The target was a winged helix-turn-helix transcriptional regulator from Pseudomonadota.

Target sequence: MKAIAHPLRLKILCVLGEDQVSVQEIVEAVGTSQSNISQHLAILRDKGILSARKDANRVFYRVSDRRTLRLILLMREVFCGIPAPT

Starting nanobody, numbered sequentially rather than by an antibody scheme: QVQLVESGGGLVQAGGSLRLSCAASGFDITRTTIYWYRQAPGKEREWVAAIYIRLDIIEYADSVKGRFTISRDNAKNTVYLQMNSLKPEDTAVYYCYVFRGKDYWGQGTQVTVSA

Predicted complex (target, then binder):
């Protein structure tokens, strides 16, 4: 779980939730450089937390599976205030 | 650009029914969790219901469970909140909400339930 203990990666996970979100949307929401965001996304992908999909010249990320998604949604409720399912 | 427009509010007597609409643009409602919130005068905004798409779960606040039902029309990119057995305590401005990297709220629709 060290992959999600970093403050910036936590912000990224709050942005994603259940959704599939482009790298550009994540950059705009988190407010740091694209290179910094891409580095953290790669770490989350390499740990199996996120999966990536290319669509033309854009890259989209989402939480990789349903079990991981339930964990992330609970964390998002605790840290970001967005209701998770019970 | 993401937009949410609520409609269908109005004045109704206790025990009555209303159906609220949340018309969405700029995203696909079949791929996004959508929330309903409400805010009564002098109170904080409170969660009412949500449809969690990937988990295939619909949840309701205890205060509305059994009386309110979420549904959707994918062709119209619209989510509905059917409100039955309305009580004066349900009087509030109702908002739909999504989180797409930032918070998106509709302008709200007023529901007033008279005794």
């Amino acid at each position: 779980m060290k992959a999600i203990a970093h403050p910036l990666r936590l912000k990224i996970l709050c942005v994603l939730g259940e959704d599939q979100v482009s790298v550009q949307e994540i950059v705009e929401a988190v407010g740091t450089s694209q290179s910094n965001i891409s580095q953290h996304l790669a770490i989350l992908r390499d740990k199996g937390i996120l999966s990536a999909r290319k669509d033309a010249n854009r890259v989209f990320y989402r939480v990789s599976d349903r079990r991981t998604l339930r964990l992330i949604l609970l964390m998002r409720e605790v840290f970001c205030g967005i209701p998770a399912p019970t | 650009q993401v937009q949410l427009v609520e409609s269908g509010g109005g004045l109704v007597q206790a025990g009555g029914s209303l159906r609220l609409s949340c018309a969405a643009s700029g995203f696909d409602i079949t791929r996004t969790t959508i929330y309903w919130y409400r805010q009564a005068p002098g109170k904080e905004r409170e969660w009412v219901a949500a449809i969690y798409i990937r988990l295939d779960i619909i949840e309701y606040a205890d205060s509305v469970k059994g009386r309110f039902t979420i549904s959707r029309d994918n062709a119209k990119n619209t989510v509905y909140l059917q409100m039955n057995s309305l009580k004066p305590e349900d009087t509030a401005v109702y908002y739909c909400y999504v989180f797409r990297g930032k918070d998106y709220w509709g302008q709200g629709t007023q529901v007033t339930v008279s005794a």

All structures and binding outcomes described here were computed, and none was measured.

## Trial 1: Y52D and Y97S

In the starting design, the first reference, binder Y52 in CDR2 lay against target P83, A84 and P85 and hydrogen-bonded to the P83 backbone. Y97 in CDR3 grazed target I82. Replacing them with aspartate and serine sharply reduced predicted binding, and the variant could not be placed reliably. Small polar residues probably could not cover this largely nonpolar loop, although the two effects were not separated.

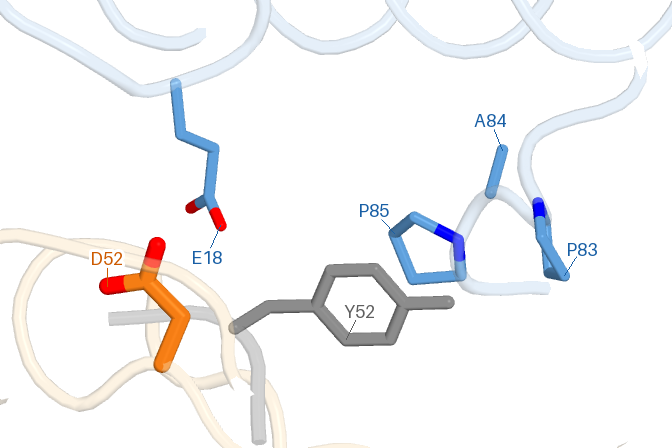
Y52D laid onto the reference pose near target E18 and P83–P85, with the old side chain gray, the new one orange and target residues blue. Each close-up shows one of several predicted models, with close polar atoms joined by dashes; the text counts only contacts that most of the models share.

## Trial 2: T32I and D56E

Binder T32 in CDR1 only brushed target D19, and D56 in CDR2 had no consistent partner. Predicted affinity increased with the two edits, and the variant became the reference. I32 rested against D19, while E56 just reached target R66. Added nonpolar surface or a longer acid near the arginine may have helped.

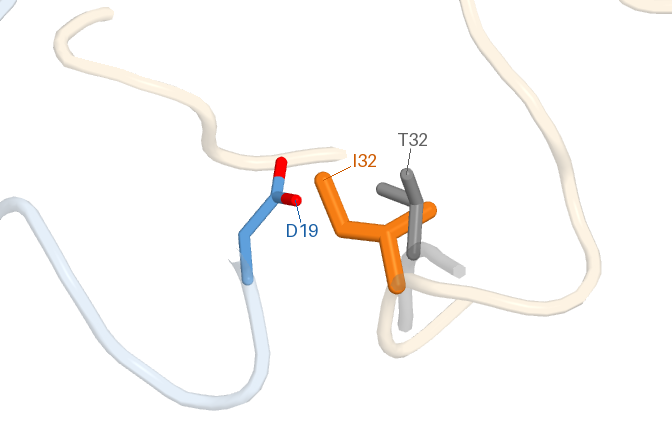
T32I beside target D19.

## Trial 3: Y52H and E56G

Histidine replaced binder Y52, which hydrogen-bonded to the target P83 backbone and covered A84 and P85. Glycine replaced E56, which lightly contacted target R66. Predicted affinity was far lower, with no dependable binding geometry. The shorter ring may have missed the backbone, and glycine may have loosened CDR2.

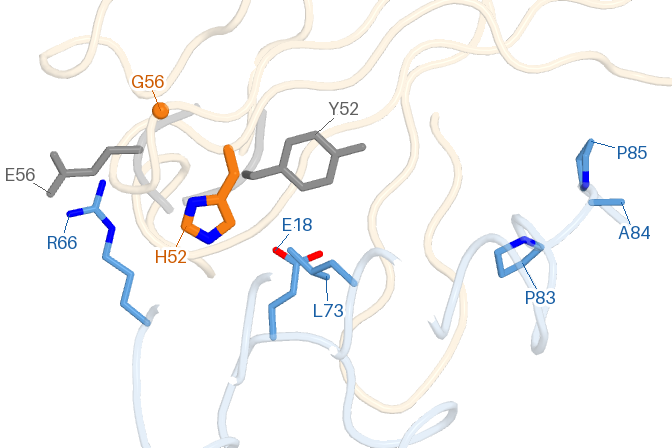
Y52H and E56G with target E18, R66, L73 and P83–P85.

## Trial 4: R54Y and L55S

Binder R54 in CDR2 contacted target E18 and L69 and hydrogen-bonded to the V63 backbone, despite the like charge of target R62 nearby. L55 sat among target R66, L69, R70, L73 and P85. Predicted binding was greatly reduced, and the complex was poorly defined. Serine would leave that hydrophobic niche underfilled, and tyrosine would not readily mimic arginine's hydrogen bonding; either could account for the loss.

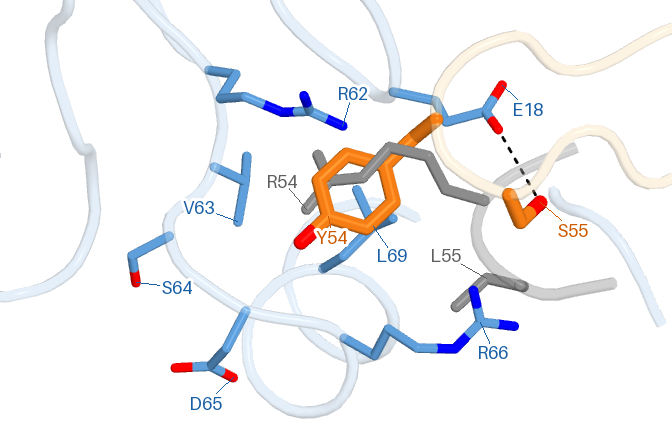
R54Y and L55S with target E18, R62–R66 and L69.

## Trial 5: I53E and R54E

Both edits introduced glutamate into CDR2, where binder I53 and R54 made backbone hydrogen bonds to target E18 and R54 also bonded to the V63 backbone. Predicted affinity decreased steeply, and no trustworthy arrangement emerged. Repulsion from E18 and loss of the V63 bond plausibly outweighed any attraction to target R62.

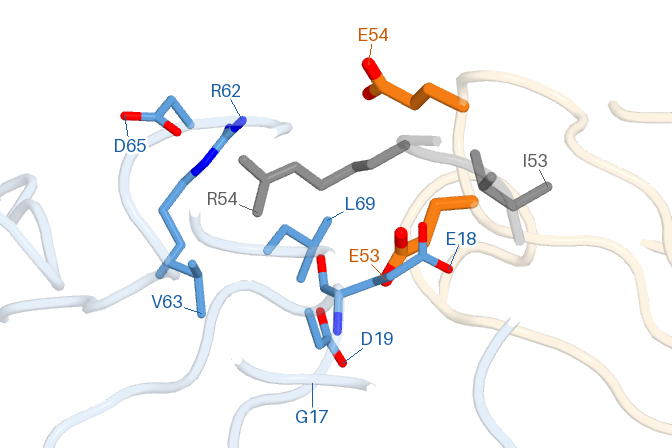
I53E and R54E laid onto the reference pose near target E18, D19, R62, V63 and L69.

## Trial 6: R100A

Binder R100 in CDR3 formed salt bridges with target D19 and E25. Truncating it to alanine greatly reduced predicted binding and left the binder's placement uncertain. This single edit suggested that the acidic patch needed a long, positively charged partner.

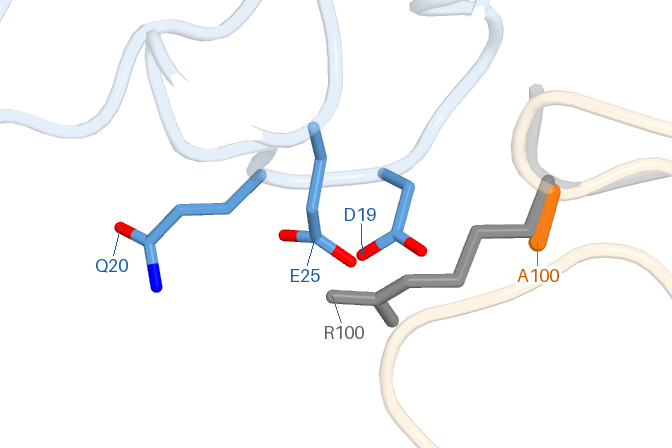
R100A laid onto the reference pose near target D19, Q20 and E25.

## Trial 7: I53V and I57V

These edits shortened binder I53, whose backbone bonded to target E18, and I57, which lay against target P85. Predicted binding was essentially unchanged, and the reference was kept. V53 retained the backbone bond, V57 only skimmed target P85 and R70, and framework W47 gained contact with target P83. Neither lost methyl group appeared critical.

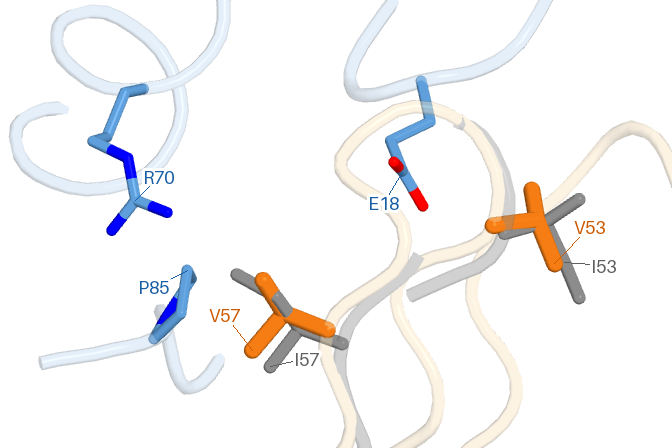
I53V and I57V with target E18, R70 and P85.

## Trial 8: T33N

Binder T33 in CDR1 hydrogen-bonded to target E18. With asparagine there, predicted affinity was higher, and the edit was carried forward. N33 kept the bond and also lay against E18, while binder Y35 gained a hydrogen bond to target R76 and W47 met target P83. Binder I32 lost its contact with D19, and I53 and R54 lost their backbone bonds to E18. The longer amide may have favored a different seating of the binder.

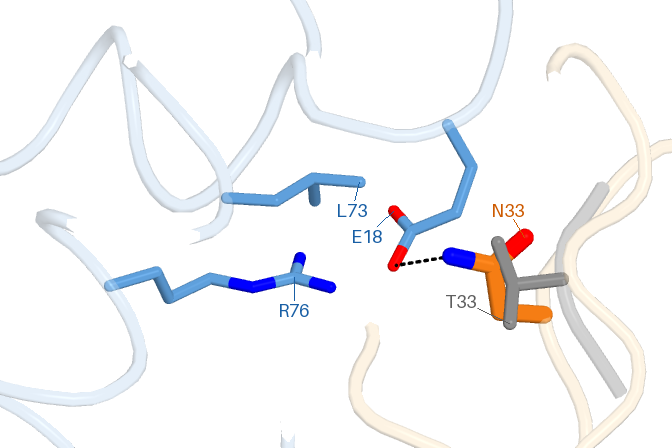
T33N with target E18, L73 and R76.

## Trial 9: N33R and L55I

Binder N33 was bonded to target E18, and L55 nestled among target R66, L69, R70 and P85. The double edit gave much lower predicted affinity and no credible docking. Arginine may have been too bulky despite complementing E18 in charge, or isoleucine's branching may have fitted the leucine niche poorly.

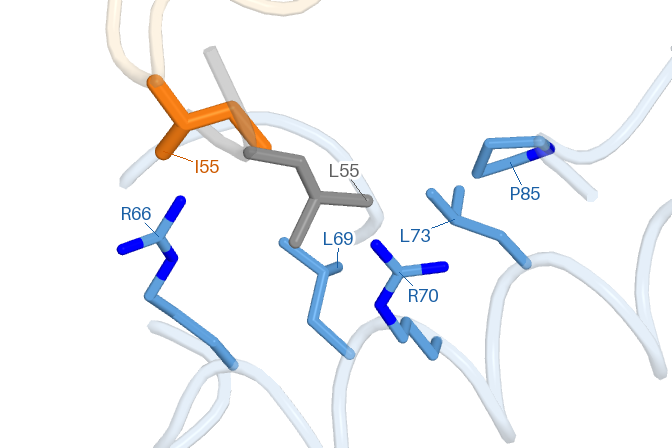
L55I laid onto the reference pose near target R66, L69, R70, L73 and P85.

## Trial 10: R100K

In the reference, binder R100 was paired with target E25. Lysine improved predicted binding and was retained. K100 preserved the salt bridge, and binder R54 gained a backbone hydrogen bond to target R66, although N33 lost its bond to E18. Together with R100A, this suggested that positive charge mattered more than arginine's particular shape. The contacts did not clearly explain lysine's advantage.

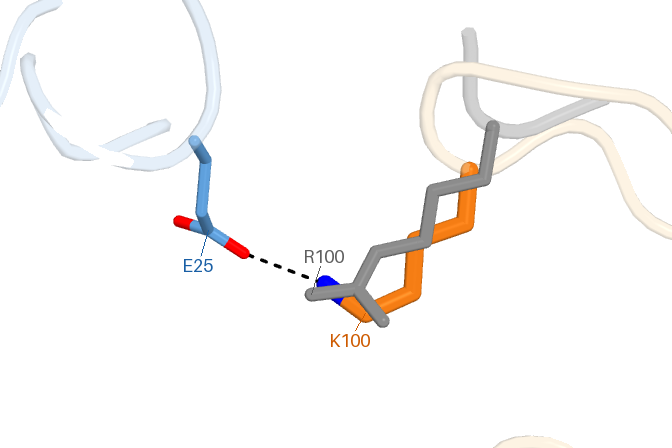
R100K beside target E25.

## Trial 11: E59S and G101Q

Binder E59 in CDR2 touched target P85 and hydrogen-bonded to T86, including its backbone. G101 in CDR3 made glancing contact with target A29. Predicted affinity stayed about level, so neither edit was adopted. S59 kept only the bond to the T86 backbone, while Q101 reached target V21 and A29. Binder Y52 gained a bond to the target A84 backbone, and R54 lost its bond to R66. Gains and losses may have cancelled.

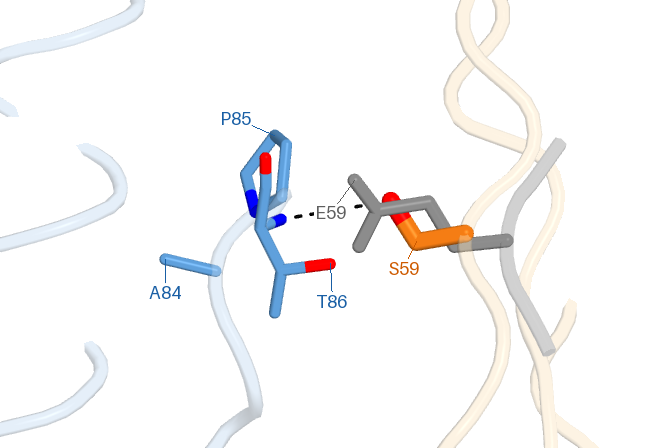
E59S with target A84, P85 and T86.

## Trial 12: G101D

Aspartate replaced binder G101, at the edge of target A29. Predicted binding was severely reduced, and the position of the binder became unreliable. Because glutamine had been accommodated, size was an unlikely cause. More probably, a negative charge was unwelcome near target E25 and the nonpolar V21 and A29.

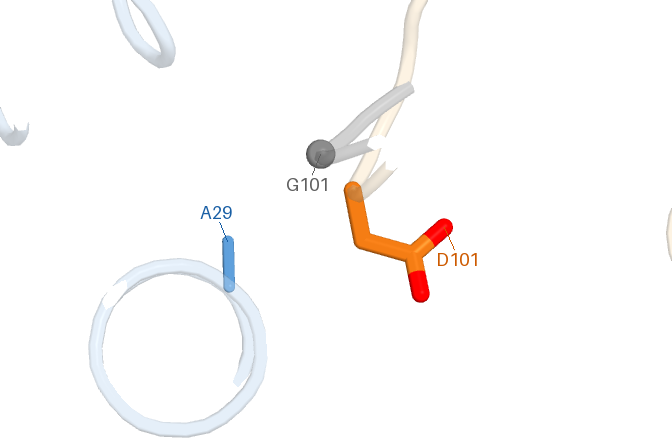
G101D laid onto the reference pose near target A29.

## Trial 13: E59V and Y97N

Binder E59 supplied hydrogen bonds to target T86, and Y97 leaned on target I82. Predicted affinity decreased sharply, without a well-defined complex. The valine side chain could not hydrogen-bond, and asparagine offered little nonpolar surface to I82, but their contributions could not be distinguished.

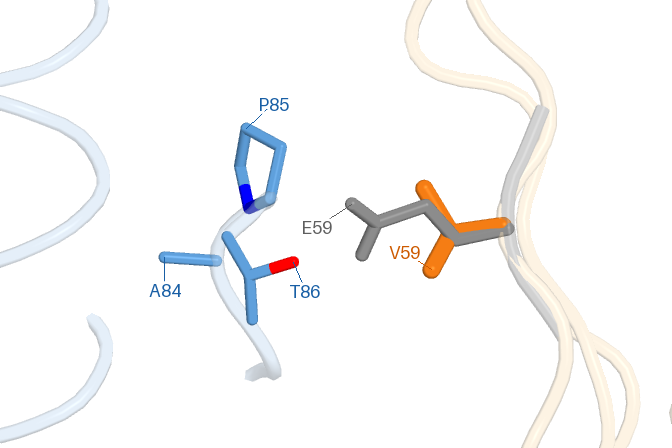
E59V laid onto the reference pose near target A84, P85 and T86.

## Trial 14: I57L and E59D

Binder I57 and E59 both contacted target P85, and E59 also bonded to T86. These conservative edits left predicted binding about the same and were not kept. L57 still covered P85, and D59 maintained the T86 bonds without the P85 contact. Chemical character seemed to matter more than exact shape here.

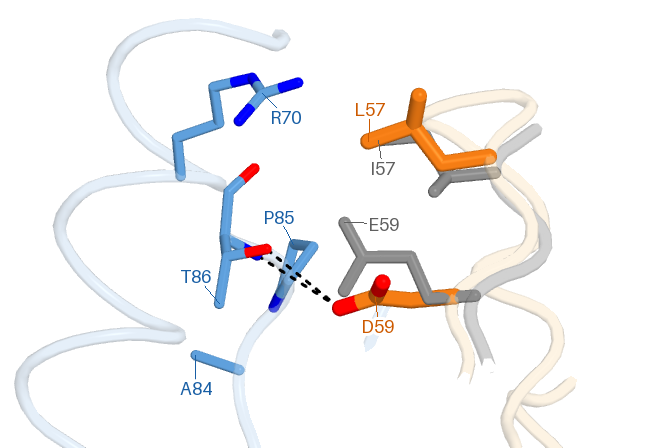
I57L and E59D with target R70 and A84–T86.

## Trial 15: Y52P

Proline replaced binder Y52, whose ring spanned target P83–P85 and whose hydrogen bond engaged the P83 backbone. Predicted affinity was far lower, and no convincing binding mode remained. Proline lacked both the aromatic face and the hydroxyl, and may also have distorted CDR2. The result was consistent with the losses in the aspartate and histidine variants.

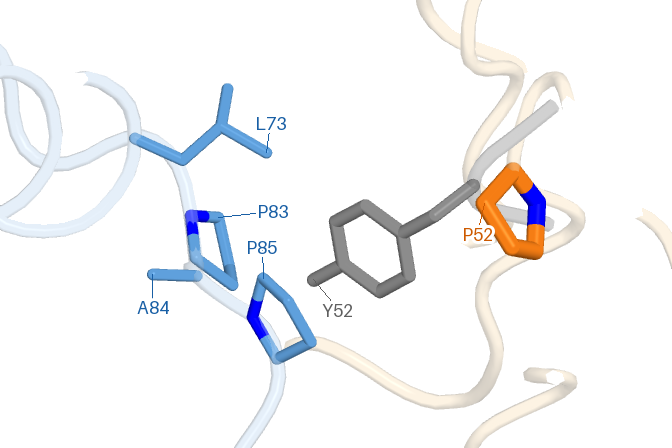
Y52P laid onto the reference pose near target L73 and P83–P85.

## Trial 16: R54K

Binder R54 lay against target R62 and L69, bonded to the V63 backbone and used its own backbone to bond to R66. Lysine greatly reduced predicted binding. K54 kept the R66 bond and stayed near the like-charged R62, but lost the V63 bond and the snug contacts with R62 and L69. Binder N33 regained its bond to target E18. Unlike position 100, this site apparently needed arginine's flat, hydrogen-bonding guanidinium group as well as any charge.

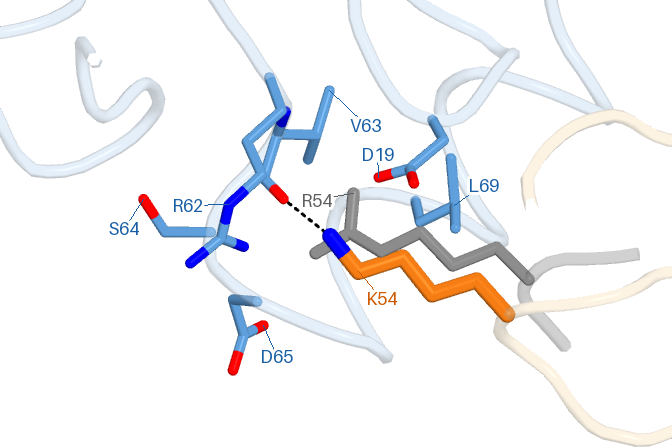
R54K with target D19, R62–D65 and L69.

## Trial 17: R31T

Binder R31 in CDR1 made only light contact with target D19 and Q20. Predicted affinity decreased with threonine, and the reference stood. T31 grazed target E18 and D19, and binder I32 returned to D19. Losing positive charge near these acids might have contributed, but such weak contacts did not establish a cause.

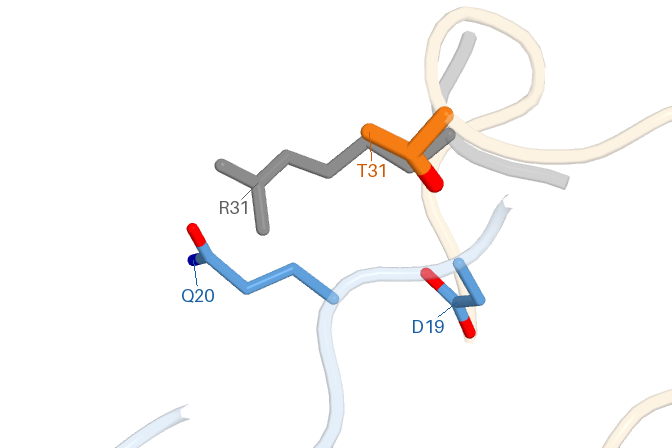
R31T with target D19 and Q20.

## Trial 18: R31H and G101L

Binder R31 brushed target D19 and Q20, and G101 scarcely reached target A29. Predicted binding was improved, and this variant became the reference. L101 settled against target V21, E25 and A29, while H31 lightly touched E18. Binder I32 regained contact with D19, and N33 its hydrogen bond to E18. Leucine's added hydrophobic contact was a plausible explanation, but neither edit was tested alone. Position 31 evidently did not require arginine in this combination.

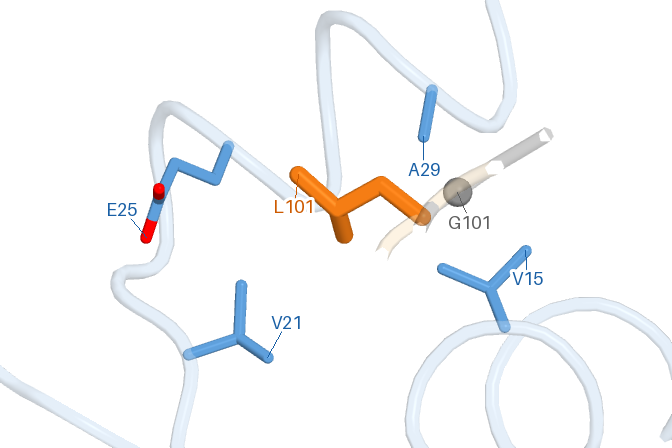
G101L with target V15, V21, E25 and A29.

## Trial 19: Y97Q

Binder Y97 rested on target I82. With glutamine, predicted affinity was much lower, and the edit was discarded. Q97 had no steady partner. Binder Y35 lost its bond to target R76 and N33 its backbone bond to E18, although F99 gained contact with target C14. As in the serine and asparagine variants, removing the ring probably weakened the nonpolar surface facing I82.

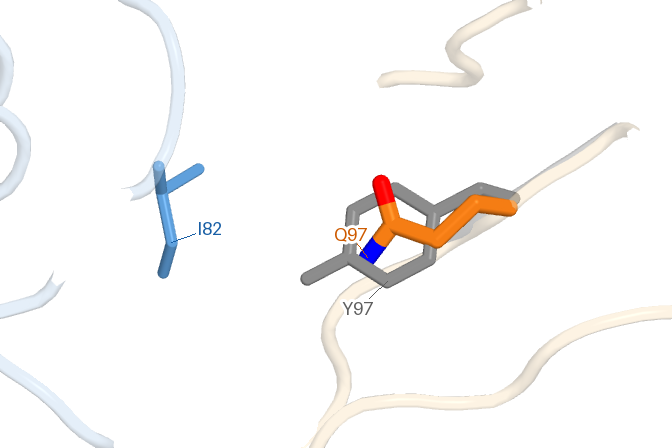
Y97Q beside target I82.

## The resulting design

The best design came from trial 18 and carried R31H, T32I, T33N, D56E, R100K and G101L. Its predicted affinity was far higher than that of the starting nanobody, and its interface was modelled with confidence. In this model, binder E56 formed a salt bridge with target R66, and K100 paired with target D19 rather than E25.

Final sequence: QVQLVESGGGLVQAGGSLRLSCAASGFDITHINIYWYRQAPGKEREWVAAIYIRLEIIEYADSVKGRFTISRDNAKNTVYLQMNSLKPEDTAVYYCYVFKLKDYWGQGTQVTVSA

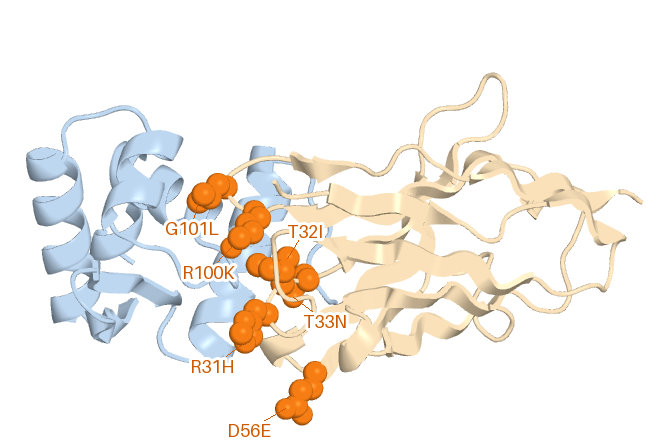
The final complex, with the target pale blue, the binder pale orange and side chains that differ from the start shown as orange spheres.

## What the predictions favored

The predictions favored aromatic cover for the target's I82–P85 loop. Binder Y52 and Y97 were each sensitive to a single substitution, and Y35, Y37, W47 and F99 completed this surface. Nearby, position 57 tolerated different aliphatic residues, and position 59 tolerated side chains able to hydrogen-bond to target T86.

Around target R62, V63 and R66–R70, the preferred binder residues were arginine at 54 and leucine at 55, with glutamate at 56, although the last two were never varied alone. Target E18 suited asparagine at binder position 33. The acidic D19 and E25 called for a positive charge at 100, preferably lysine, and the adjoining V21 and A29 accommodated leucine at 101.

The predictions argued against removing the tyrosine rings at 52 or 97, replacing R54 even with lysine, truncating position 100 to alanine, or placing an acid at 101. Threonine at 31 was also disfavored, though less strongly.